# A minibinder at the edge of the UspA sheet

An arginine projects from a helix of UspA, a universal stress protein from Methanobacterium, beside an exposed β-strand at the end of the chain. A 66-residue minibinder was modelled against this site and then mutated. All structures were computed, and every effect on binding is an estimate that no experiment has tested.

Target sequence: MVEKMLLATDNSKQAEKAGGEAISMASLGGTIIVLYVIDADYLNALPQQDLRDQLNENLKKEGKEAVEKFKKRIEEEQCAGTCPNVNIVTMIKEGRPADIIIKTAEEEGVDQIVLGKSGKHGIEKFLIGSTADRVVRKAKIPVNVVS

Starting binder: EDYLFVFRDDSTDDLYVLRGEKEDGKYRLYFYNYDDIDKDSAILIAEGLDNKDLYAALFAEFAKRR

Predicted complex (target, then binder):
Amino acid sequence: MVEKMLLATDNSKQAEKAGGEAISMASLGGTIIVLYVIDADYLNALPQQDLRDQLNENLKKEGKEAVEKFKKRIEEEQCAGTCPNVNIVTMIKEGRPADIIIKTAEEEGVDQIVLGKSGKHGIEKFLIGSTADRVVRKAKIPVNVVS
Amino acid sequence: EDYLFVFRDDSTDDLYVLRGEKEDGKYRLYFYNYDDIDKDSAILIAEGLDNKDLYAALFAEFAKRR
């Protein structure tokens, strides 16, 4: 039973699967922190400030929609079953995803990190994405990688 | 679908994987070193697990090594 976990999401299909596993592992009355990270390197690839600002605003909107979508999913599953309640906390942060995931897990004192095997771009079935690999190698707590 | 539950062994600093693989509606649970190139060295821990049994087995194996 996991009392407090960090679910990292980039709104990909792999992240949605990871969300389902987080729900399955959560203890009654436990907490799921849903974190969306805006990738700072992705923003900085654009050459002009106004383009970076536009992209940042779009990614903030995407992040808000992603975390709210997952929150609604949990609420629906709780009501559809014998509603074992979990607390849901949503967060949107900016930075290098692996670093932000690890830092947030430490700051919030989570017991486990849950994330998808690959991000938005996908990878071969047996490969792990660079964010997941970095988190696995640097985290001091268990990491559940879902594919 | 596959589950990779990755954790570090406190005594050896090795990075280990408990991998759940779904086959015919049931899970098989394997154990191996994350950096092991030859996945044929994976040890079968359990098979024929449903979802509830899988999570129980994952946490039990993790507890043995913490």

In the starting model, the binder's first strand paired through backbone hydrogen bonds with the target's Val143, Val145 and Ser147. A binder loop lay against the arginine, Arg137, while the binder's helix reached the target's Glu21 and Met25. Each variant was made from the best binder found up to that point, called the working design, and compared with it.

## The paired strand and the Arg137 loop

Asp2Glu, near the start of the binder's first strand, left predicted binding about the same. The longer side chain formed a salt bridge with the target's Lys117, and the hydrogen bonds to target Ser147 remained. An exposed ion pair may gain little over the same charges in water, which could explain the lack of effect. Asp2 stayed.

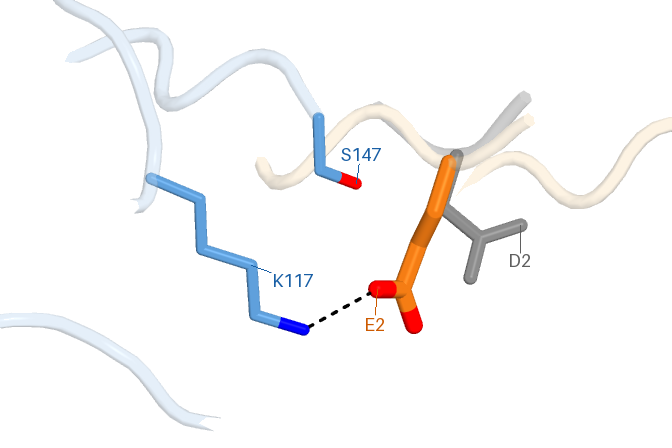
Asp2Glu beside target Lys117 and Ser147, with the old side chain gray, the new one orange and target residues blue. Here and below, any dashes link polar atoms that lie close in one sampled model; some don't hold up in repeat predictions, and the text doesn't count them.

Tyr34Phe, in the binder's loop, was predicted to impair binding. The tyrosine had rested against the target's Ile128, Val136 and Arg137 and hydrogen-bonded to its Asp133. Phenylalanine keeps the ring but lacks the hydroxyl, so losing that bond is a plausible cause. The variant could not be placed reliably on the target, however, and Tyr34 was retained.

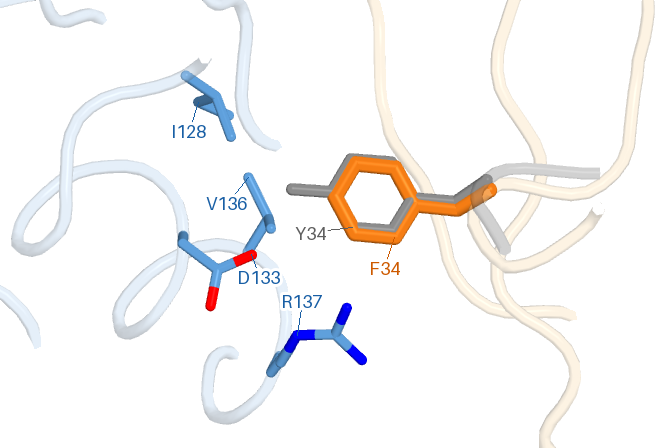
Tyr34Phe with target Ile128, Asp133, Val136 and Arg137.

Tyr3Ile, in the first strand, brought a predicted gain and became the working design. Both side chains lay against the target's Glu21, so the contacts do not explain the difference. One possibility is that isoleucine, a β-branched residue well suited to strands, steadied the segment that pairs with the target.

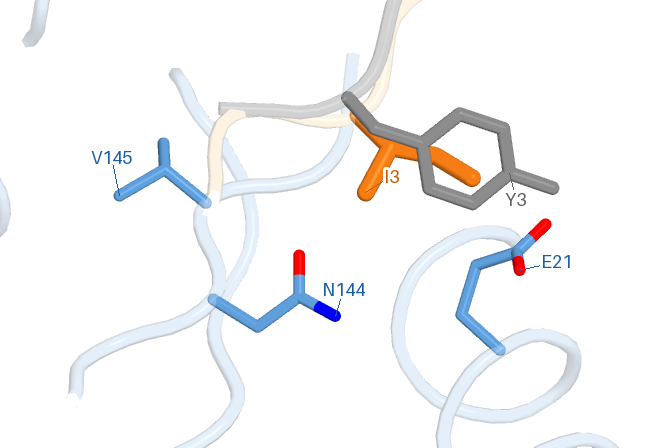
Tyr3Ile near target Glu21, Asn144 and Val145.

With Arg8Met, farther along that strand, predicted binding was much weaker. The binder's Arg8 had donated a hydrogen bond to the backbone of the target's Arg137. Methionine is similarly long and flexible but has no side-chain donor, which suggests that the polar tip mattered. No dependable bound arrangement emerged, and the mutation was dropped.

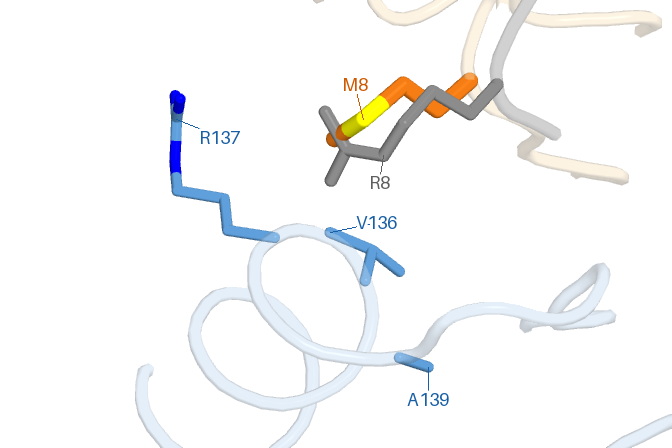
Arg8Met beside target Val136, Arg137 and Ala139.

## Around Val136, Arg137 and Met25

Val6Phe, Tyr34Trp and Phe59Trp together, spanning the binder's strand, loop and helix, produced no appreciable change in predicted affinity. Phe6 kept the backbone pairing and the contact with target Val136, and also reached the target's Ile128 and Val145. Trp34 lay against the target's Phe126 and Ile128, giving up Asp133, Val136 and Arg137. Trp59 traded the target's Met25 for Gln112 and Pro142.

Elsewhere, binder Arg8 settled against target Arg137, and the binder's own Glu21 formed a salt bridge with target Lys125. Binder Phe5, Phe7 and Leu15 lost their contacts with target Gln112, Pro142 and Arg137, respectively. Gains and losses may have cancelled, but the individual effects could not be separated. None of these mutations was kept.

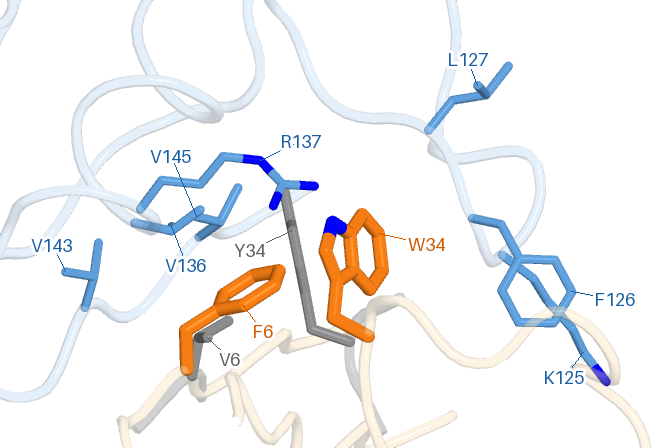
Tyr34Trp and Val6Phe among target residues including Phe126, Val136, Arg137 and Val145.

The combination of Asp35Tyr in the loop with Tyr55His and Phe59Tyr in the helix was predicted to diminish binding greatly. Tyr35 replaced a salt bridge to the target's Arg137 with a hydrogen bond and packing, while binder Tyr34 lost its own contact with that arginine. His55 still hydrogen-bonded to target Glu21 and lay against target Met25, now touching Ser24 too. Tyr59 left Met25 and only grazed the target's Met1. Disturbed packing in either region could have contributed, and the whole set was discarded.

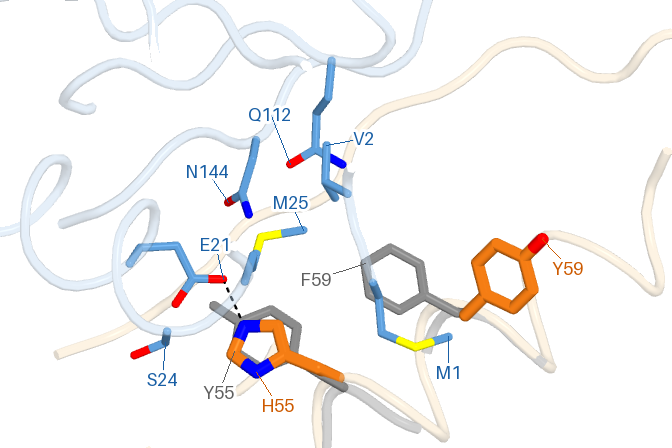
Tyr55His and Phe59Tyr with target residues including Met1, Glu21, Ser24 and Met25.

Val6Leu, in the paired strand, gave a predicted loss. Leucine preserved the backbone bond to target Val143 and the packing on target Val136, and even added Val145, but binder Leu15 lost touch with target Arg137. Size alone is a doubtful explanation, since the larger phenylalanine had been accommodated alongside other mutations. Leucine's shape may have suited its neighbours less well. Val6 remained.

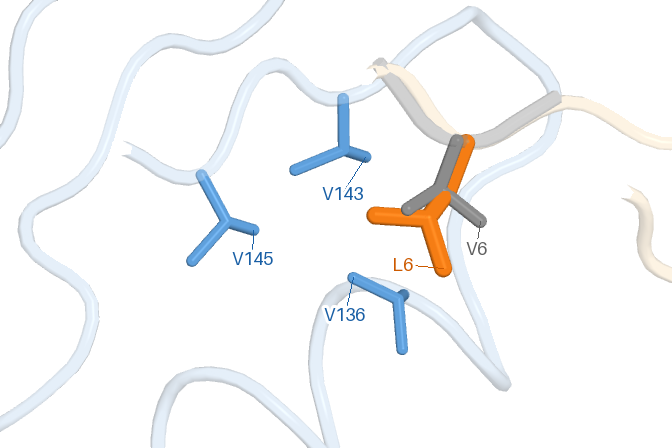
Val6Leu against target Val136, Val143 and Val145.

Predicted binding was essentially unchanged by Asp35Asn in the loop. The salt bridge to the target's Arg137 became a hydrogen bond from a neutral side chain of similar size. A polar partner therefore seemed sufficient here, even without the negative charge. The working design kept Asp35.

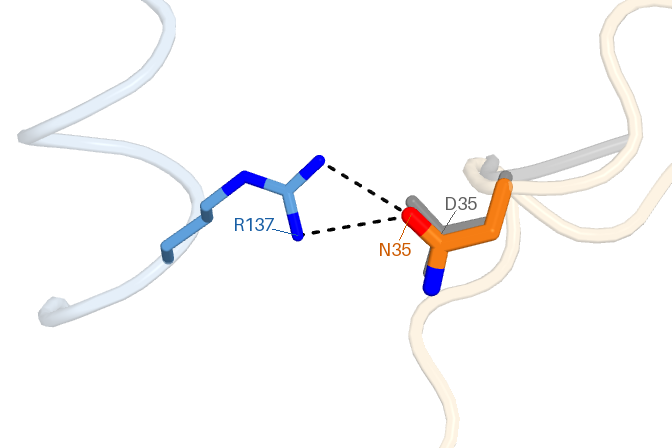
Asp35Asn next to target Arg137.

Tyr34Gln, at the adjacent loop position, lowered predicted affinity sharply and was rejected. Glutamine can form hydrogen bonds, but it lacks the broad ring that had covered the target's Ile128, Val136 and Arg137. The loss of that surface was a likely cause, although the model gave no trustworthy placement from which to read new contacts.

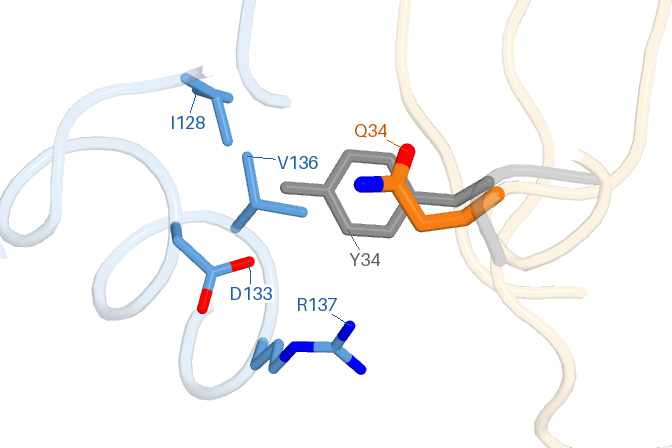
Tyr34Gln, with the variant laid onto the earlier design's pose, beside target Ile128, Asp133, Val136 and Arg137.

## The surface from Val145 to Phe126

Leu4Phe, in the first strand, was predicted to boost binding and was carried forward. In the working design, Leu4 had offered only its backbone hydrogen bond to target Val145. Phenylalanine kept this bond and laid its ring against the valine. Binder Phe5 also gained contact with target Asn144, while binder Tyr55 hydrogen-bonded to Asn144 and packed against target Glu21. The ring may thus have helped seat both strand and helix.

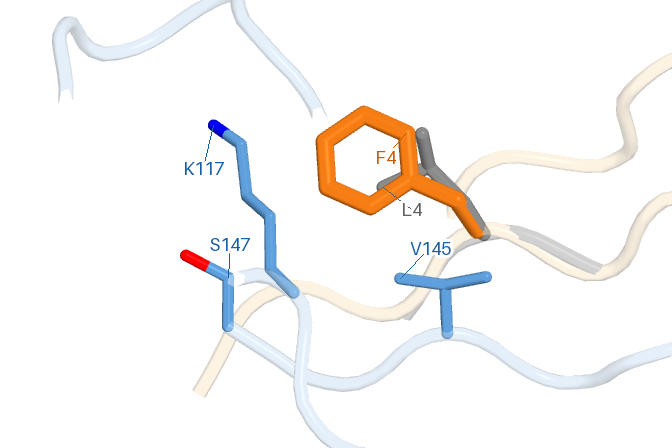
Leu4Phe near target Lys117, Val145 and Ser147.

Replacing the new ring through Phe4Ile made predicted binding weaker. Isoleucine still paired with and touched target Val145, but the contacts just gained by binder Phe5 and Tyr55 disappeared. Binder Arg19 also came close to the target's Lys117, bringing positive charges together. Hydrophobicity alone apparently did not reproduce the aromatic side chain's fit, and Phe4 stayed.

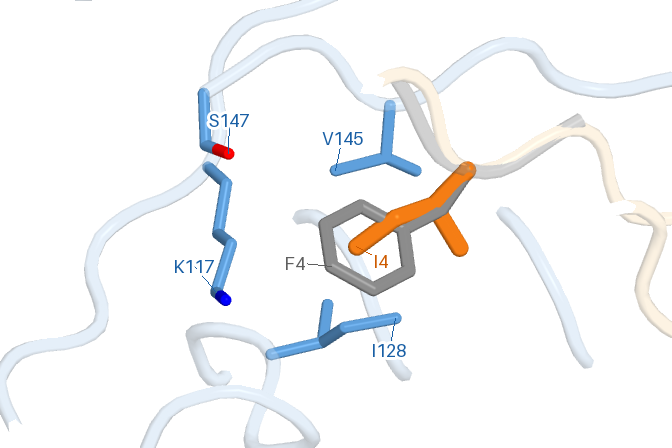
Phe4Ile with target Lys117, Ile128, Val145 and Ser147.

A large predicted loss followed Tyr34Glu in the loop. Glutamate removed the ring and introduced a negative charge where tyrosine had met nonpolar side chains and the target's acidic Asp133. Any attraction to target Arg137 seemingly failed to compensate. This remains a chemical inference because the bound position was uncertain, and the variant was set aside.

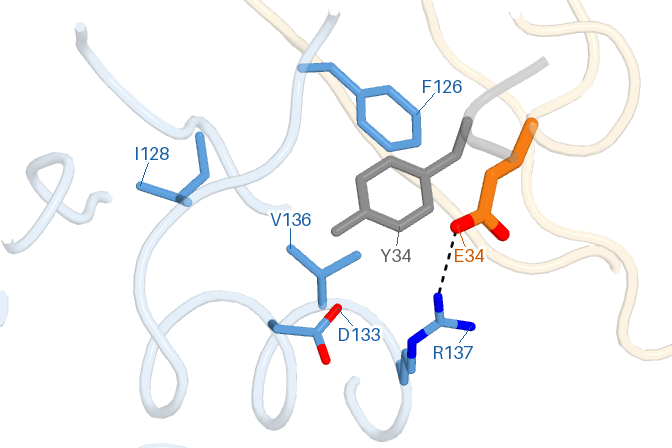
Tyr34Glu amid target Phe126, Ile128, Asp133, Val136 and Arg137.

Asp2Met in the strand, Lys39Pro in a loop and Phe62Tyr in the helix were jointly predicted to improve binding, and all entered the working design. Met2 maintained the backbone bond to target Ser147 and reached the target's Lys125 and Phe126. Pro39 also met Phe126, whereas the lysine had made no lasting contact. Tyr62 lay on target Pro142, as phenylalanine had.

Binder Phe4 and Arg19 joined the packing around Phe126, and binder Ile3 gained target Val146. Enclosing the target's aromatic ring is a reasonable explanation for the predicted gain, but no single mutation can take the credit.

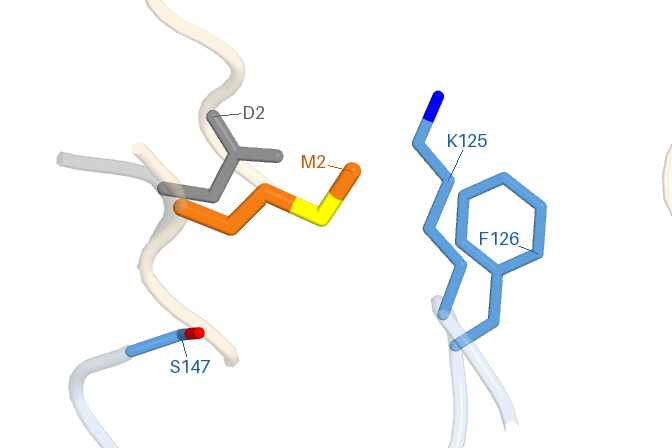
Asp2Met beside target Lys125, Phe126 and Ser147.

Val6Glu, back in the paired strand, was predicted to impair binding severely. Valine had provided a nonpolar partner for the target's Val136, right beside the backbone bond to its Val143. A carboxylate there would probably lose its surrounding water without finding a compensating partner. The variant had no convincing bound model and was not kept.

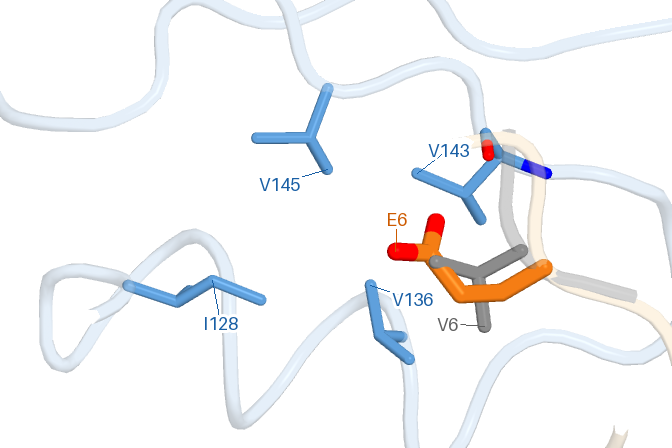
Val6Glu with target Ile128, Val136, Val143 and Val145.

## The amino terminus, strand and helix

Glu1Met, at the binder's amino terminus, made no clear difference to predicted affinity. Glutamate had only brushed target Ser147, whereas methionine rested against target Glu21. Meanwhile, binder Asn51 lost its hydrogen bond to target Ser24. A contact from a mobile chain end may be worth little, or the two changes may have offset each other. Glu1 was retained.

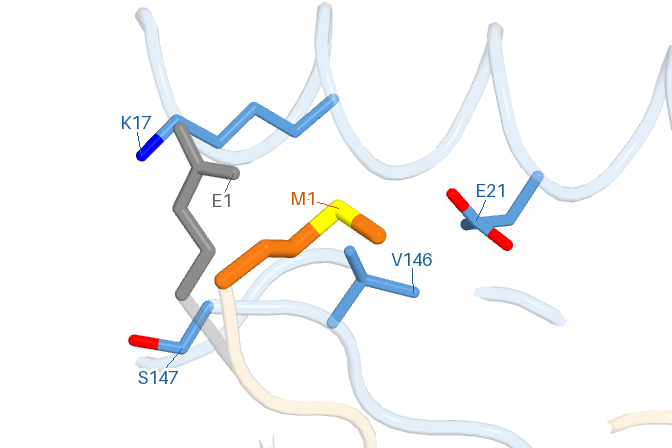
Glu1Met near target Lys17, Glu21, Val146 and Ser147.

Phe4Ile, now tested in the strand alongside Met2, again gave lower predicted affinity. The ring had spanned the target's Phe126, Ile128 and Val145, while isoleucine reached Ile128 and Val145 but missed Phe126. Binder Ile3, Arg19 and Asn51 also lost their respective contacts with target Val146, Phe126 and Ser24. A predicted loss in both backgrounds strengthened the case for a broad aromatic side chain, and Phe4 was kept.

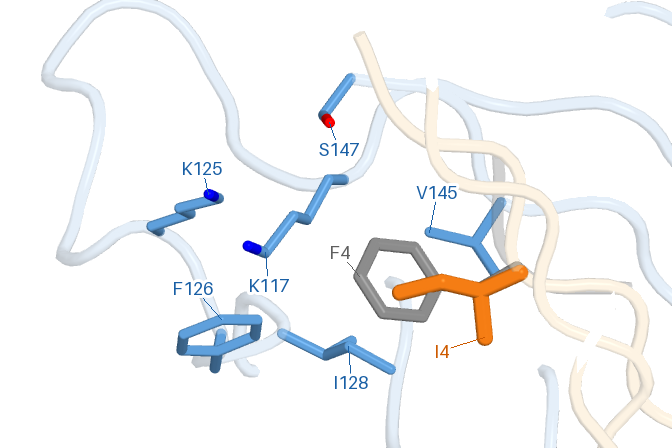
Phe4Ile among target residues including Phe126, Ile128 and Val145.

Asp53Ala, in the binder's helix, had a negligible predicted effect on binding. Neither residue made a persistent contact with the target, so removing the charge cost no evident interaction. The working design stayed as it was.

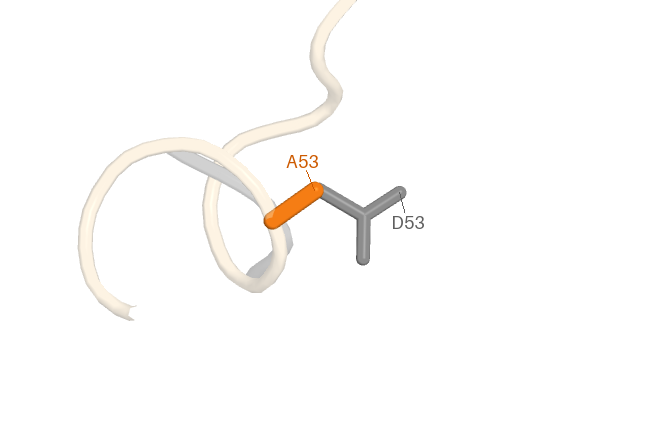
Asp53Ala, with no target residue close enough to be drawn.

Tyr55Ala, in the same helix, was predicted to diminish binding and was not adopted. Tyrosine had hydrogen-bonded to the target's Glu21 and Asn144 and packed against its Glu21 and Met25, bridging a helix and the edge strand. Alanine was too short to maintain any of this. Binder Ile3 also lost target Glu21, and binder Asn51 lost target Ser24, suggesting that the tyrosine supported nearby contacts as well.

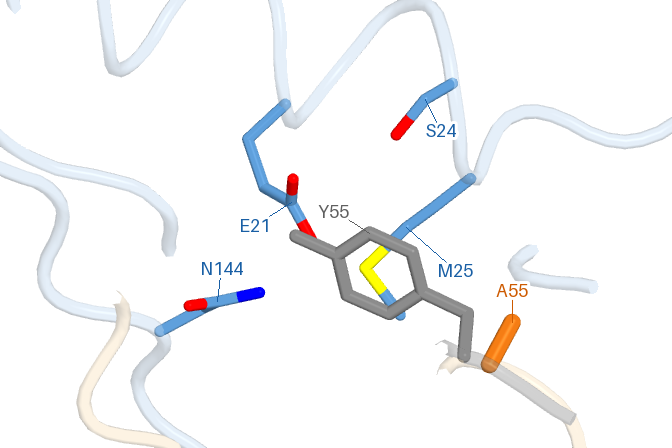
Tyr55Ala opposite target Glu21, Ser24, Met25 and Asn144.

## The interface as a whole

The best design carried Asp2Met, Tyr3Ile, Leu4Phe, Lys39Pro and Phe62Tyr. Its predicted binding was far stronger than that of the starting binder, and its interface was modelled with confidence.

Final binder: EMIFFVFRDDSTDDLYVLRGEKEDGKYRLYFYNYDDIDPDSAILIAEGLDNKDLYAALFAEYAKRR

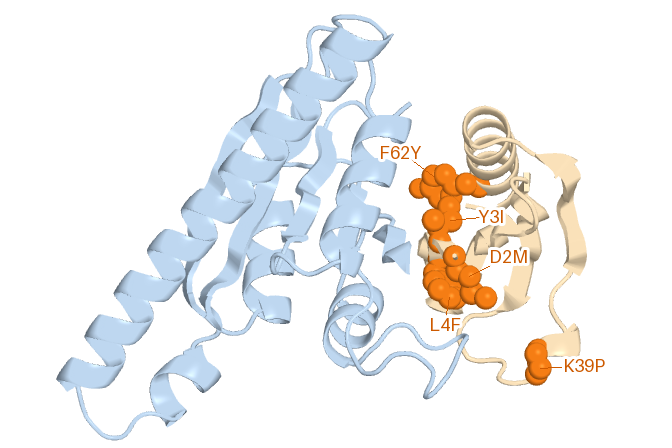
The whole final complex, with the target pale blue, the binder pale orange and side chains that differ from the start shown as orange spheres.

The predictions favored a binder strand paired with the target's Val143, Val145 and Ser147, with nonpolar side chains over the neighbouring surface. Along that strand, they preferred isoleucine to tyrosine at position 3, phenylalanine to leucine or isoleucine at position 4, and valine to leucine or glutamate at position 6. Met2 and Pro39 helped surround target Phe126, although their support came only as a group with Tyr62.

Near the target's Arg137, the models favored Arg8 as a donor to the backbone and Tyr34 for its ring and its hydroxyl directed at target Asp133. Tryptophan at position 34 was tolerated only in a combined test. Position 35 accepted either aspartate or asparagine. On the helix, the predictions favored Tyr55 reaching the target's Glu21, Met25 and Asn144, while positions 1 and 53 appeared indifferent to the changes tried.

The predictions argued most strongly against a negative charge at binder position 6, a polar side chain without a ring at position 34, and the loss of the hydrogen-bonding tip at position 8.